The target was the IrrE N-terminal-like domain-containing protein from Actinomycetes.

Target sequence: MSSPLLKLPVNTIRQNANEMAREILDEFWPERFLPVDPVQIARDMGVEVFSAELGNDVFGLIYGTPGGAEIYIDRDQPPNRYRFSVAHELGHYVEHSERPGPAAEMDYVDRRSDEDRGSPEEVYANQFAGALLMPEKELRAERARGLNDVQLARLFGVSLSALQYRLQLLGA

Starting nanobody, numbered sequentially along the chain: QVQLVESGGGLVQAGGSLRLSCAASGSTENAKLRGWYRQAPGKQRELVAAILIYDIPVYADSVKGRFTLSRDNAKNTVYLQMNSLKPEDTAVYYCNVKLSAEYWGQGTQVTVSS

Modelled complex:
């Protein structure tokens, strides 16, 4: 099977990604300080993170190693996009870790020109990144304290568009 | 199993050039990374340049524009062309290939005199 996610409805993919993000936060970021630090979480999971100039088309990539994985993120991104890209690549890692077989066979490259942005793997990775960086409990609590969308985006260290999409998915 | 043999190191004046070679004794076609690290005395080993998955090249900031990766698939060899060398480039240079396991060469000394 090239992709176990092809057999799942989109809602199930998103639910699985949300649950995994919650589990990762409970284990590796239990104090829930904001903003969430995806680089530190990745490193605590055995995933190295590197910044490099990857060219005009590549946002990031990840490949498996015997010890875990290595993420490369394109340096020429705004800080909030960078953080989202790290969380996105970590989403590929955690999804692949649930598959049978060696983690060392995992390879993903994320490109601006990629026509597969709606693929199940990309849906999972994007949902995971959103849920990791914008955990539902903390987001709802800060909204209840009166923060508007711009203030929330700043607090969680994400773009306004990423925050607004997260709120839409949560029905908030 | 893969064995890596580096060559091309030596002593050179600042501003000079060297070309390092790394010949592999086994297939590296599915490698995640093929490239070069270096370690100067008292410092940590650092990535210099590599060809990553999907043939994506990366370079350390300190060498970008001066060093160029290339490869010869027929010879199963990766090259590092090092131009405009500086004293701070002085280090032992290691070939590294990451497959299902990680392989290292023995290292080749590069010394750049001022």
């Amino acid at each position: 099977m090239s992709s176990p996610l092809l057999k799942l409805p989109v809602n199930t993919i998103r639910q699985n990604a949300n649950e995994m993000a919650r589990e990762i936060l409970d284990e590796f970021w239990p104090e829930r300080f904001l903003p969430v630090d995806p680089v530190q979480i990745a490193r605590d999971m055995g995933v190295e993170v590197f910044s490099a100039e990857l060219g005009n088309d590549v946002f990031g990539l990840i490949y498996g190693t015997p010890g875990g994985a290595e993420i490369y993120i394109d340096r020429d991104q705004p800080p909030n996009r960078y953080r989202f890209s790290v969380a996105h690549e970590l989403g590929h890692y955690v999804e692949h870790s649930e598959r049978p077989g060696p983690a060392a066979e995992m390879d993903y490259v994320d490109r601006r020109s990629d026509e597969d942005r709606g693929s199940p793997e990309e849906v999972y990775a994007n949902q995971f990144a959103g849920a990791l960086l914008m955990p539902e409990k903390e987001l709802r609590a800060e909204r209840a304290r009166g923060l508007n969308d711009v203030q929330l985006a700043r607090l969680f260290g994400v773009s306004l568009s990423a925050l607004q999409y997260r709120l839409q998915l949560l029905g908030a | 199993q893969v064995q890596l043999v580096e060559s091309g190191g030596g002593l050179v004046q600042a501003g000079g050039s060297l070309r390092l070679s790394c010949a592999a004794s086994g297939s590296t076609e599915n490698a995640k990374l093929r490239g070069w690290y270096r370690q100067a005395p008292g410092k940590q080993r650092e990535l210099v340049a590599a060809i990553l998955i999907y043939d994506i090249p990366v370079y350390a900031d300190s060498v970008k524009g001066r060093f160029t990766l290339s490869r010869d698939n027929a010879k199963n060899t990766v090259y590092l062309q090092m131009n405009s060398l500086k004293p701070e480039d002085t280090a032992v240079y290691y070939c590294n290939v990451k497959l299902s396991a990680e392989y290292w060469g023995q290292g080749t000394q590069v010394t750049v005199s001022s």

All structures and outcomes described here were computational predictions, not experimental measurements.

## Variant 1

Two replacements were made in the binder's CDR2: L52→V and Y54→E. L52 had rested against target L61 and Y72, and Y54 against target V109. The predicted outcome was improved binding, and this variant became the baseline.

V52 kept leucine's partners and added target Y63, while E54 stayed against V109 and formed a salt bridge with target R111. A closer fit and the new charge pair may both have helped.

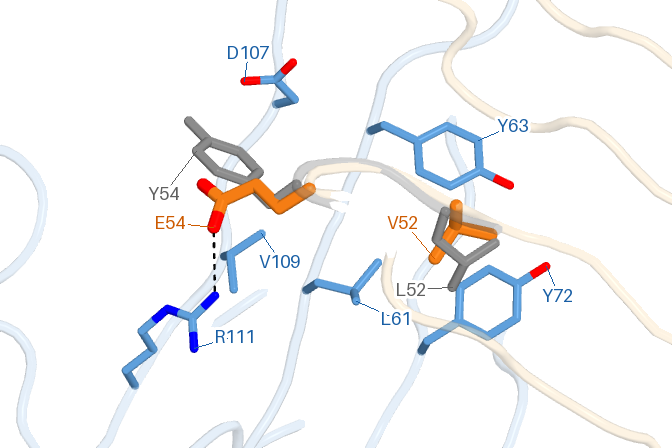
L52→V and Y54→E near target L61, Y63, Y72, V109 and R111, with old side chains gray, new ones orange and target residues blue. Here and below, any dashes link polar atoms that lie close in one sampled model; some don't hold up in repeat predictions, and the text doesn't count them.

## Variant 2

Next came K32→F in CDR1 and V52→L. K32 had touched target Y63, hydrogen-bonded to the A104 backbone and paired with D107; V52 lay against L61, Y63 and Y72. The model said the interface became much weaker.

F32 stayed among the same neighbours but could supply neither polar bond, and L52 lost target Y63. Either loss could have mattered.

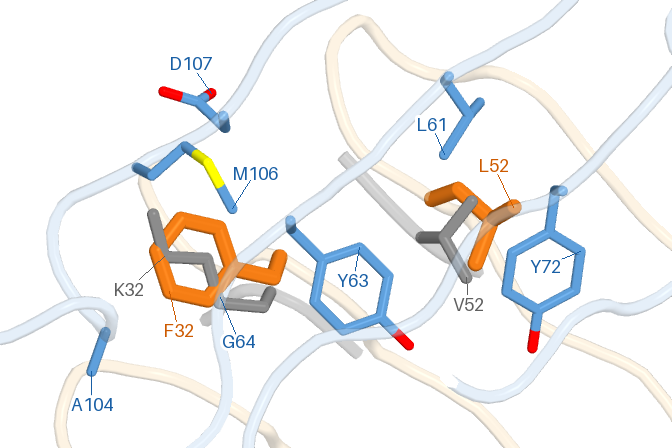
K32→F and V52→L beside target L61, Y63, Y72, A104 and D107.

## Variant 3

L33→S changed a CDR1 residue that leaned on target Y63. Afterwards, the binder was predicted to hold on about as tightly as the baseline, which was retained.

Serine still touched Y63, suggesting that leucine's hydrophobic bulk was dispensable.

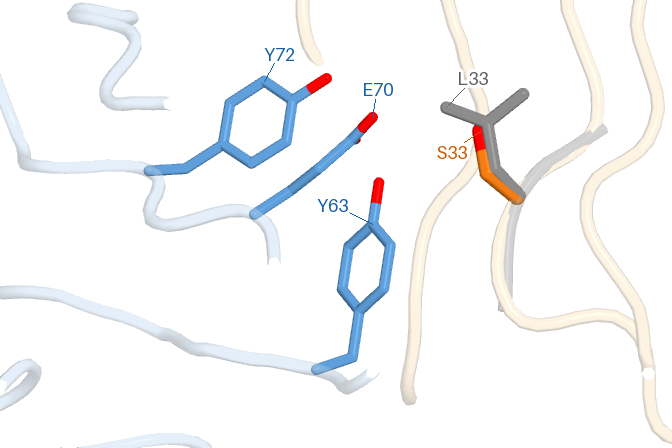
L33→S near target Y63, E70 and Y72.

## Variant 4

E54→I replaced the binder glutamate that contacted target V109 and R111. The computed outcome was a large decline in binding.

I54 found no stable partner, and binder K32, V52 and I53 also lost contacts. This single replacement suggested that the charge pair with R111 helped seat the loop.

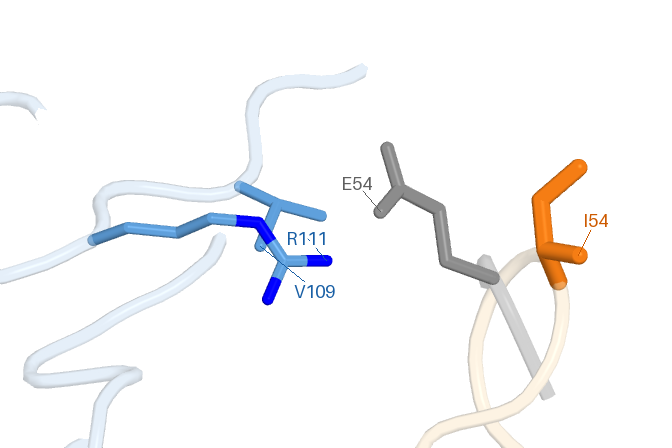
E54→I beside target V109 and R111.

## Variant 5

This variant combined L33→T with S100→K and A101→R in CDR3. L33 had touched target Y63, while S100 and A101 only grazed P66, with S100 also brushing A104. According to the model, the interface weakened.

T33 kept Y63, and the new basic residues merely skimmed P66. These contacts did not explain the decline.

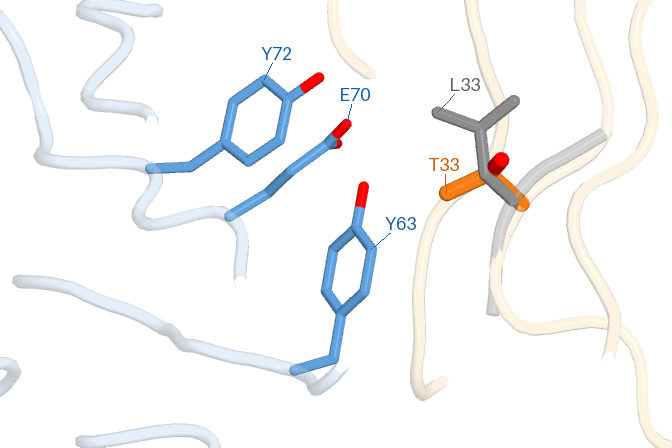
L33→T near target Y63, E70 and Y72.

## Variant 6

K32→D, L33→I and E54→Y were tried together. Binder K32 had bonded to target A104 and D107, L33 had touched Y63, and E54 had engaged V109 and R111. The binder was expected to hold on far more loosely than the baseline.

It could not be placed reliably on the target. Losing the salt bridges and putting an acid near D107 were plausible causes, although the replacements could not be judged separately.

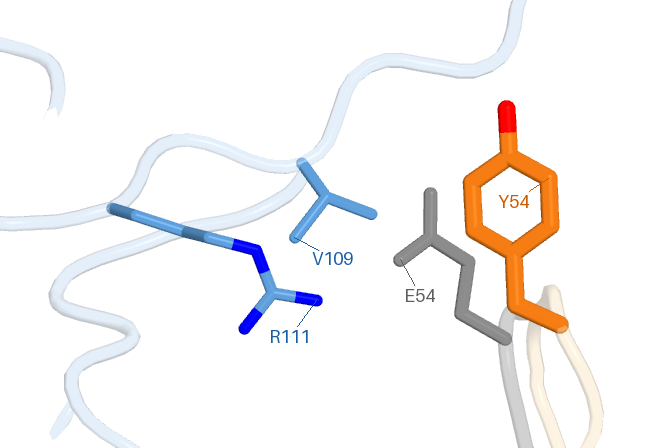
E54→Y beside target V109 and R111.

## Variant 7

V58→Y changed a CDR2 residue lying against target A52 and Y72. Predicted binding improved, and the variant became the baseline.

Y58 kept both partners and reached target F50, which binder framework residue L47 now touched too. The larger ring probably covered aromatic surface on the target's strands that valine had left exposed.

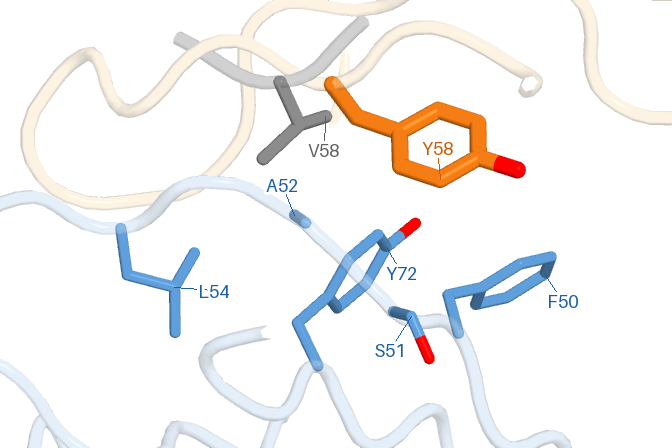
V58→Y among target F50, S51, A52 and Y72.

## Variant 8

V52→Y replaced the binder valine nestled against target L61, Y63 and Y72. The model indicated a greatly weakened interface.

No dependable binding arrangement emerged. The site had accommodated valine and leucine, so tyrosine was probably too bulky.

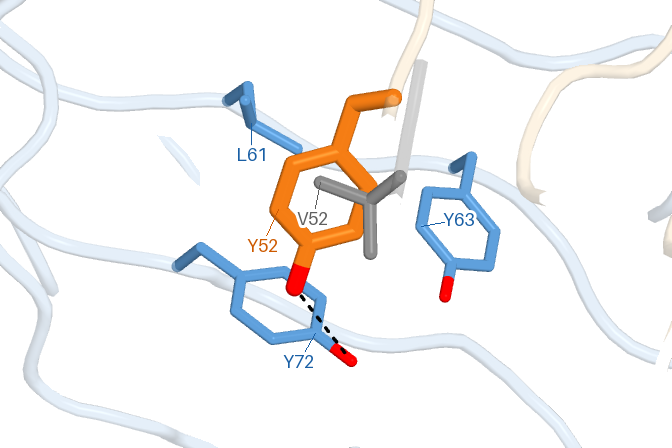
V52→Y among target L61, Y63 and Y72.

## Variant 9

Y58→F was paired with E102→H in CDR3. Binder Y58 had covered target F50, A52 and Y72, and E102 had rested on P66. Afterwards, the predicted grip was far looser than the baseline's.

The binder's position was uncertain, and the earlier contacts offered no clear explanation. Either the lost hydroxyl or the CDR3 change could have been responsible.

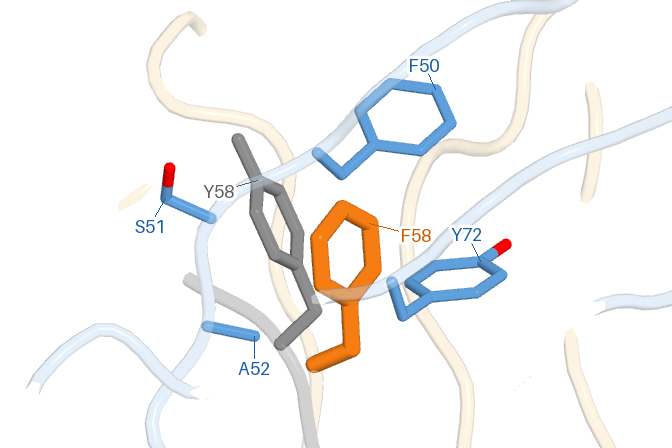
Y58→F near target F50, S51, A52 and Y72.

## Variant 10

The replacements were L33→W, I53→Q and Y59→I. Binder L33 had touched target Y63, I53 had spanned L61, Y63, D107 and V109, and Y59 had no lasting contact. The computed result was a steep decline in binding.

The model found no convincing complex. Polar glutamine may have suited the largely hydrophobic patch poorly, or tryptophan may have crowded Y63.

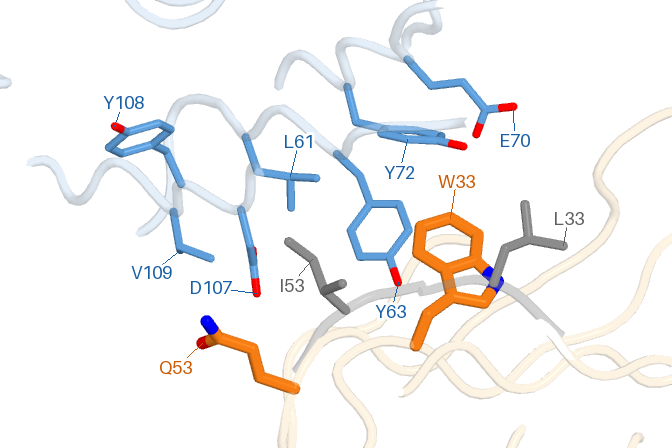
I53→Q and L33→W near target L61, Y63, Y72, D107 and V109.

## Variant 11

L33→M, I53→V and S100→P were introduced together. Binder L33 had met target Y63, I53 had contacted L61, Y63, D107 and V109, and S100 had brushed P66. The model left the interface about as strong as before, and the baseline stood.

M33 and V53 preserved their predecessors' contacts, P100 reached target E105, and binder K32 shifted its backbone hydrogen bond from A104 to E105. Valine, branched and hydrophobic like isoleucine, seemed an adequate substitute.

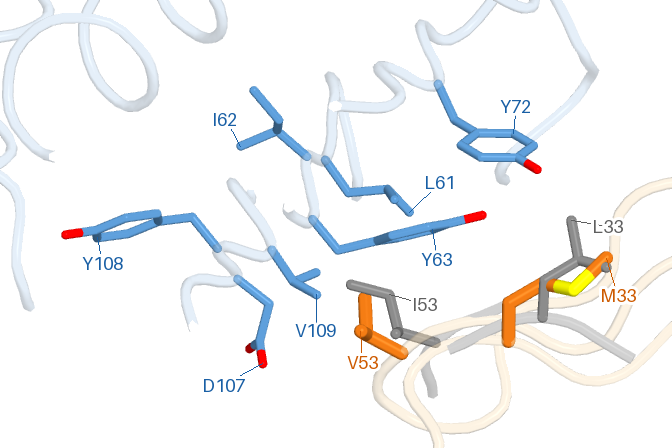
I53→V and L33→M near target L61, Y63, D107 and V109.

## Variant 12

This variant carried I53→W, E54→Y and A101→F. Binder I53 had occupied the patch around target L61 and V109, E54 had paired with R111, and A101 had grazed P66. The predicted hold was much looser than the baseline's.

No trustworthy placement was found. Crowding at position 53 and the missing salt bridge were both reasonable suspects.

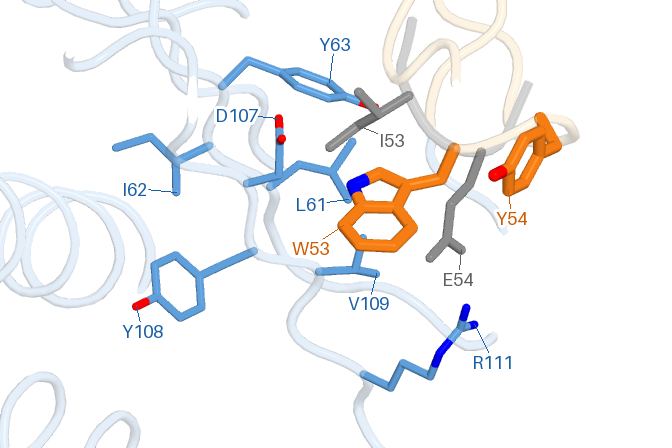
I53→W and E54→Y near target L61, Y63, D107, V109 and R111.

## Variant 13

P57→L and Y58→N altered adjacent CDR2 residues. P57 had just brushed target E53, while Y58 lay on F50, A52 and Y72. Predicted binding fell sharply.

L57 grazed target A52. N58 touched and hydrogen-bonded to Y72 but lost F50 and A52, and binder L47, V52 and I53 also shed contacts. The hydrogen bond probably could not make up for the ring, though losing proline may have contributed.

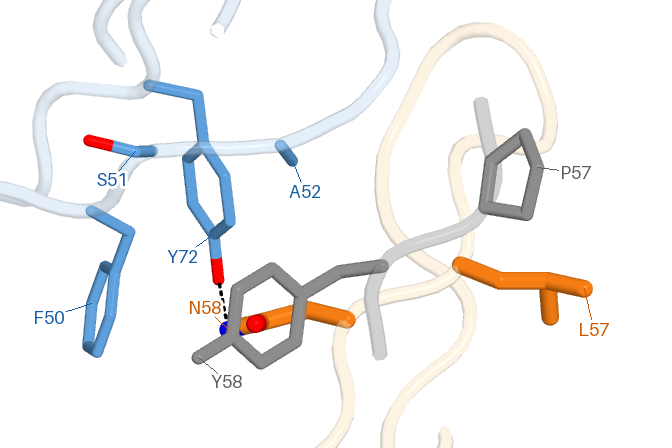
Y58→N and P57→L near target F50, S51, A52 and Y72.

## Variant 14

I53→M and I56→Q replaced CDR2 isoleucines that both touched target L61, with I53 also meeting Y63, D107 and V109. The model said the interface weakened greatly.

The resulting pose was unreliable. Flexible side chains may have fitted here less well than branched ones, but neither was tested alone.

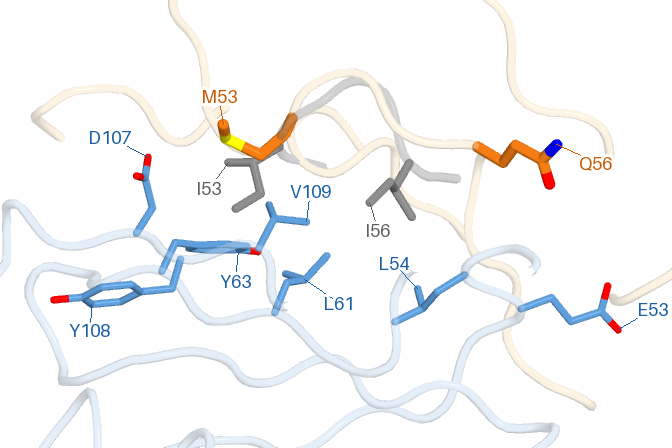
I53→M and I56→Q, laid onto the baseline's pose, near target L54, L61, Y63, D107 and V109.

## Variant 15

L33→S was combined with I56→F and P57→I. Binder L33 had touched target Y63, I56 had touched L61, and P57 had skimmed E53. The binder was predicted to hold on more tightly than the baseline, and all three replacements were carried forward.

F56 extended from target L61 to L54 and V58, S33 kept Y63, and I57 grazed A52. Binder K98 also gained target T65. Wider hydrophobic coverage at position 56 was an appealing explanation, but it was not isolated.

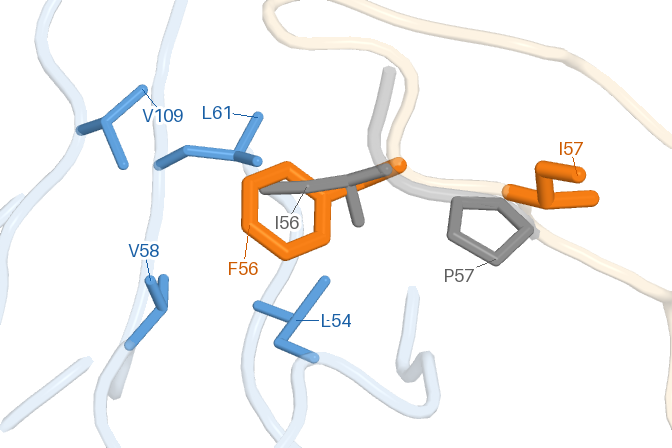
I56→F and P57→I near target L54, V58, L61 and V109.

## Variant 16

F56→R came with L99→I in CDR3. Binder F56 had covered target L54, V58 and L61, while L99 had brushed P66. Predicted binding was essentially unchanged, so the baseline remained.

R56 kept those hydrophobic partners, hydrogen-bonded to the target's L54 backbone and paired with D57, but sat near the like-charged R111. I99 made no steady contact. Arginine's long chain apparently stood in for the ring, with its polar gains and costs perhaps cancelling.

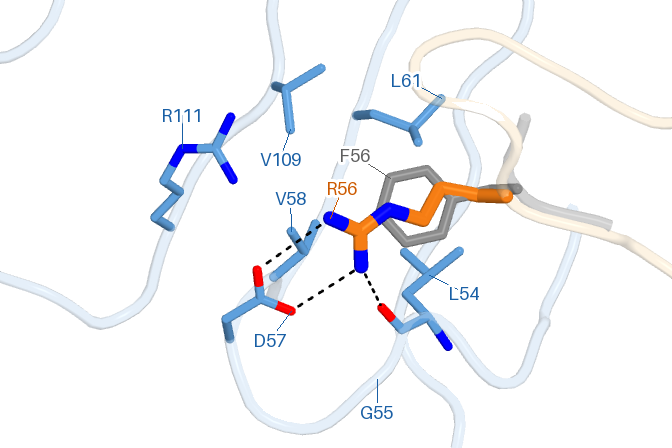
F56→R near target L54, D57, V58, L61 and R111.

## Variant 17

I57→M changed a binder residue that only grazed target A52. The model found the interface about equally strong, and I57 was retained.

M57 lightly brushed target A52 and E53, consistent with a peripheral position.

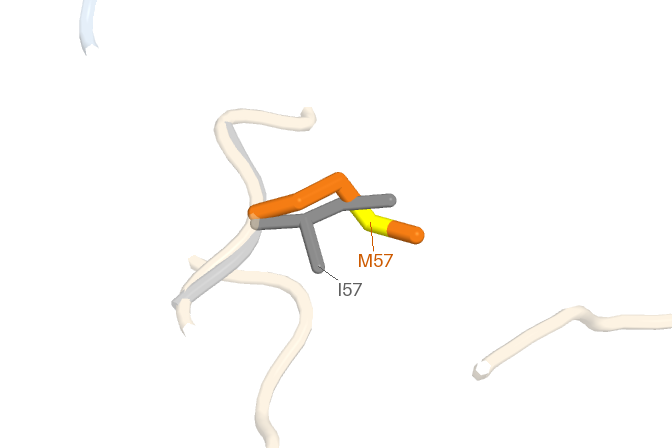
I57→M, with no target residue close enough to be drawn.

## The best design

Variant 15 was the best overall, carrying L33→S, L52→V, Y54→E, I56→F, P57→I and V58→Y. Its interface was modelled with confidence, and its predicted binding was far better than the starting nanobody's.

Final sequence: QVQLVESGGGLVQAGGSLRLSCAASGSTENAKSRGWYRQAPGKQRELVAAIVIEDFIYYADSVKGRFTLSRDNAKNTVYLQMNSLKPEDTAVYYCNVKLSAEYWGQGTQVTVSS

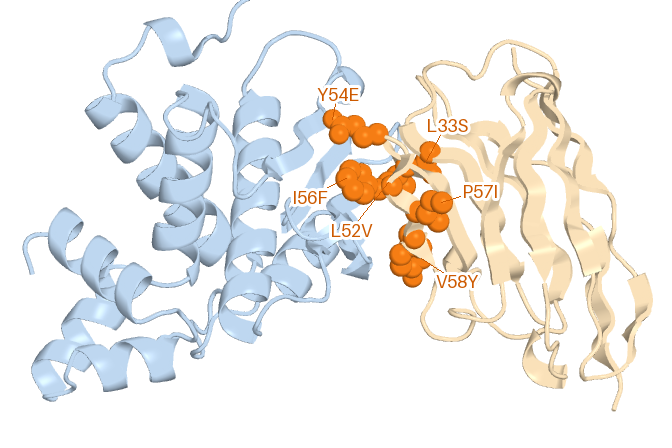
The final complex, with the target pale blue, the binder pale orange and side chains that differ from the start shown as orange spheres.

## What this target wanted

The predictions favored a CDR2 that covered the target's exposed strands. Against target L61, Y63, Y72 and V109, they favored compact, branched hydrophobic residues: valine at binder position 52, and isoleucine or valine at 53. Larger side chains suited the flanks, with tyrosine at 58 reaching target F50 and Y72, and phenylalanine or arginine at 56 reaching target L54, V58 and L61.

Complementary charges surrounded this core. Binder E54 with target R111 had the most direct support, followed by binder K32 with target D107 and the nearby backbone. Binder D61, K64 and K98 paired with target R75, E53 and E70, respectively, but were never varied. Binder position 33 tolerated serine, leucine or methionine, and 57 accepted isoleucine or methionine.

The predictions argued most clearly against a bulky ring at binder position 52 and against trading E54 for a hydrophobic residue. With less certainty, because other replacements came along, they also disfavored removing K32, placing glutamine, methionine or tryptophan at 53, and giving up tyrosine at 58.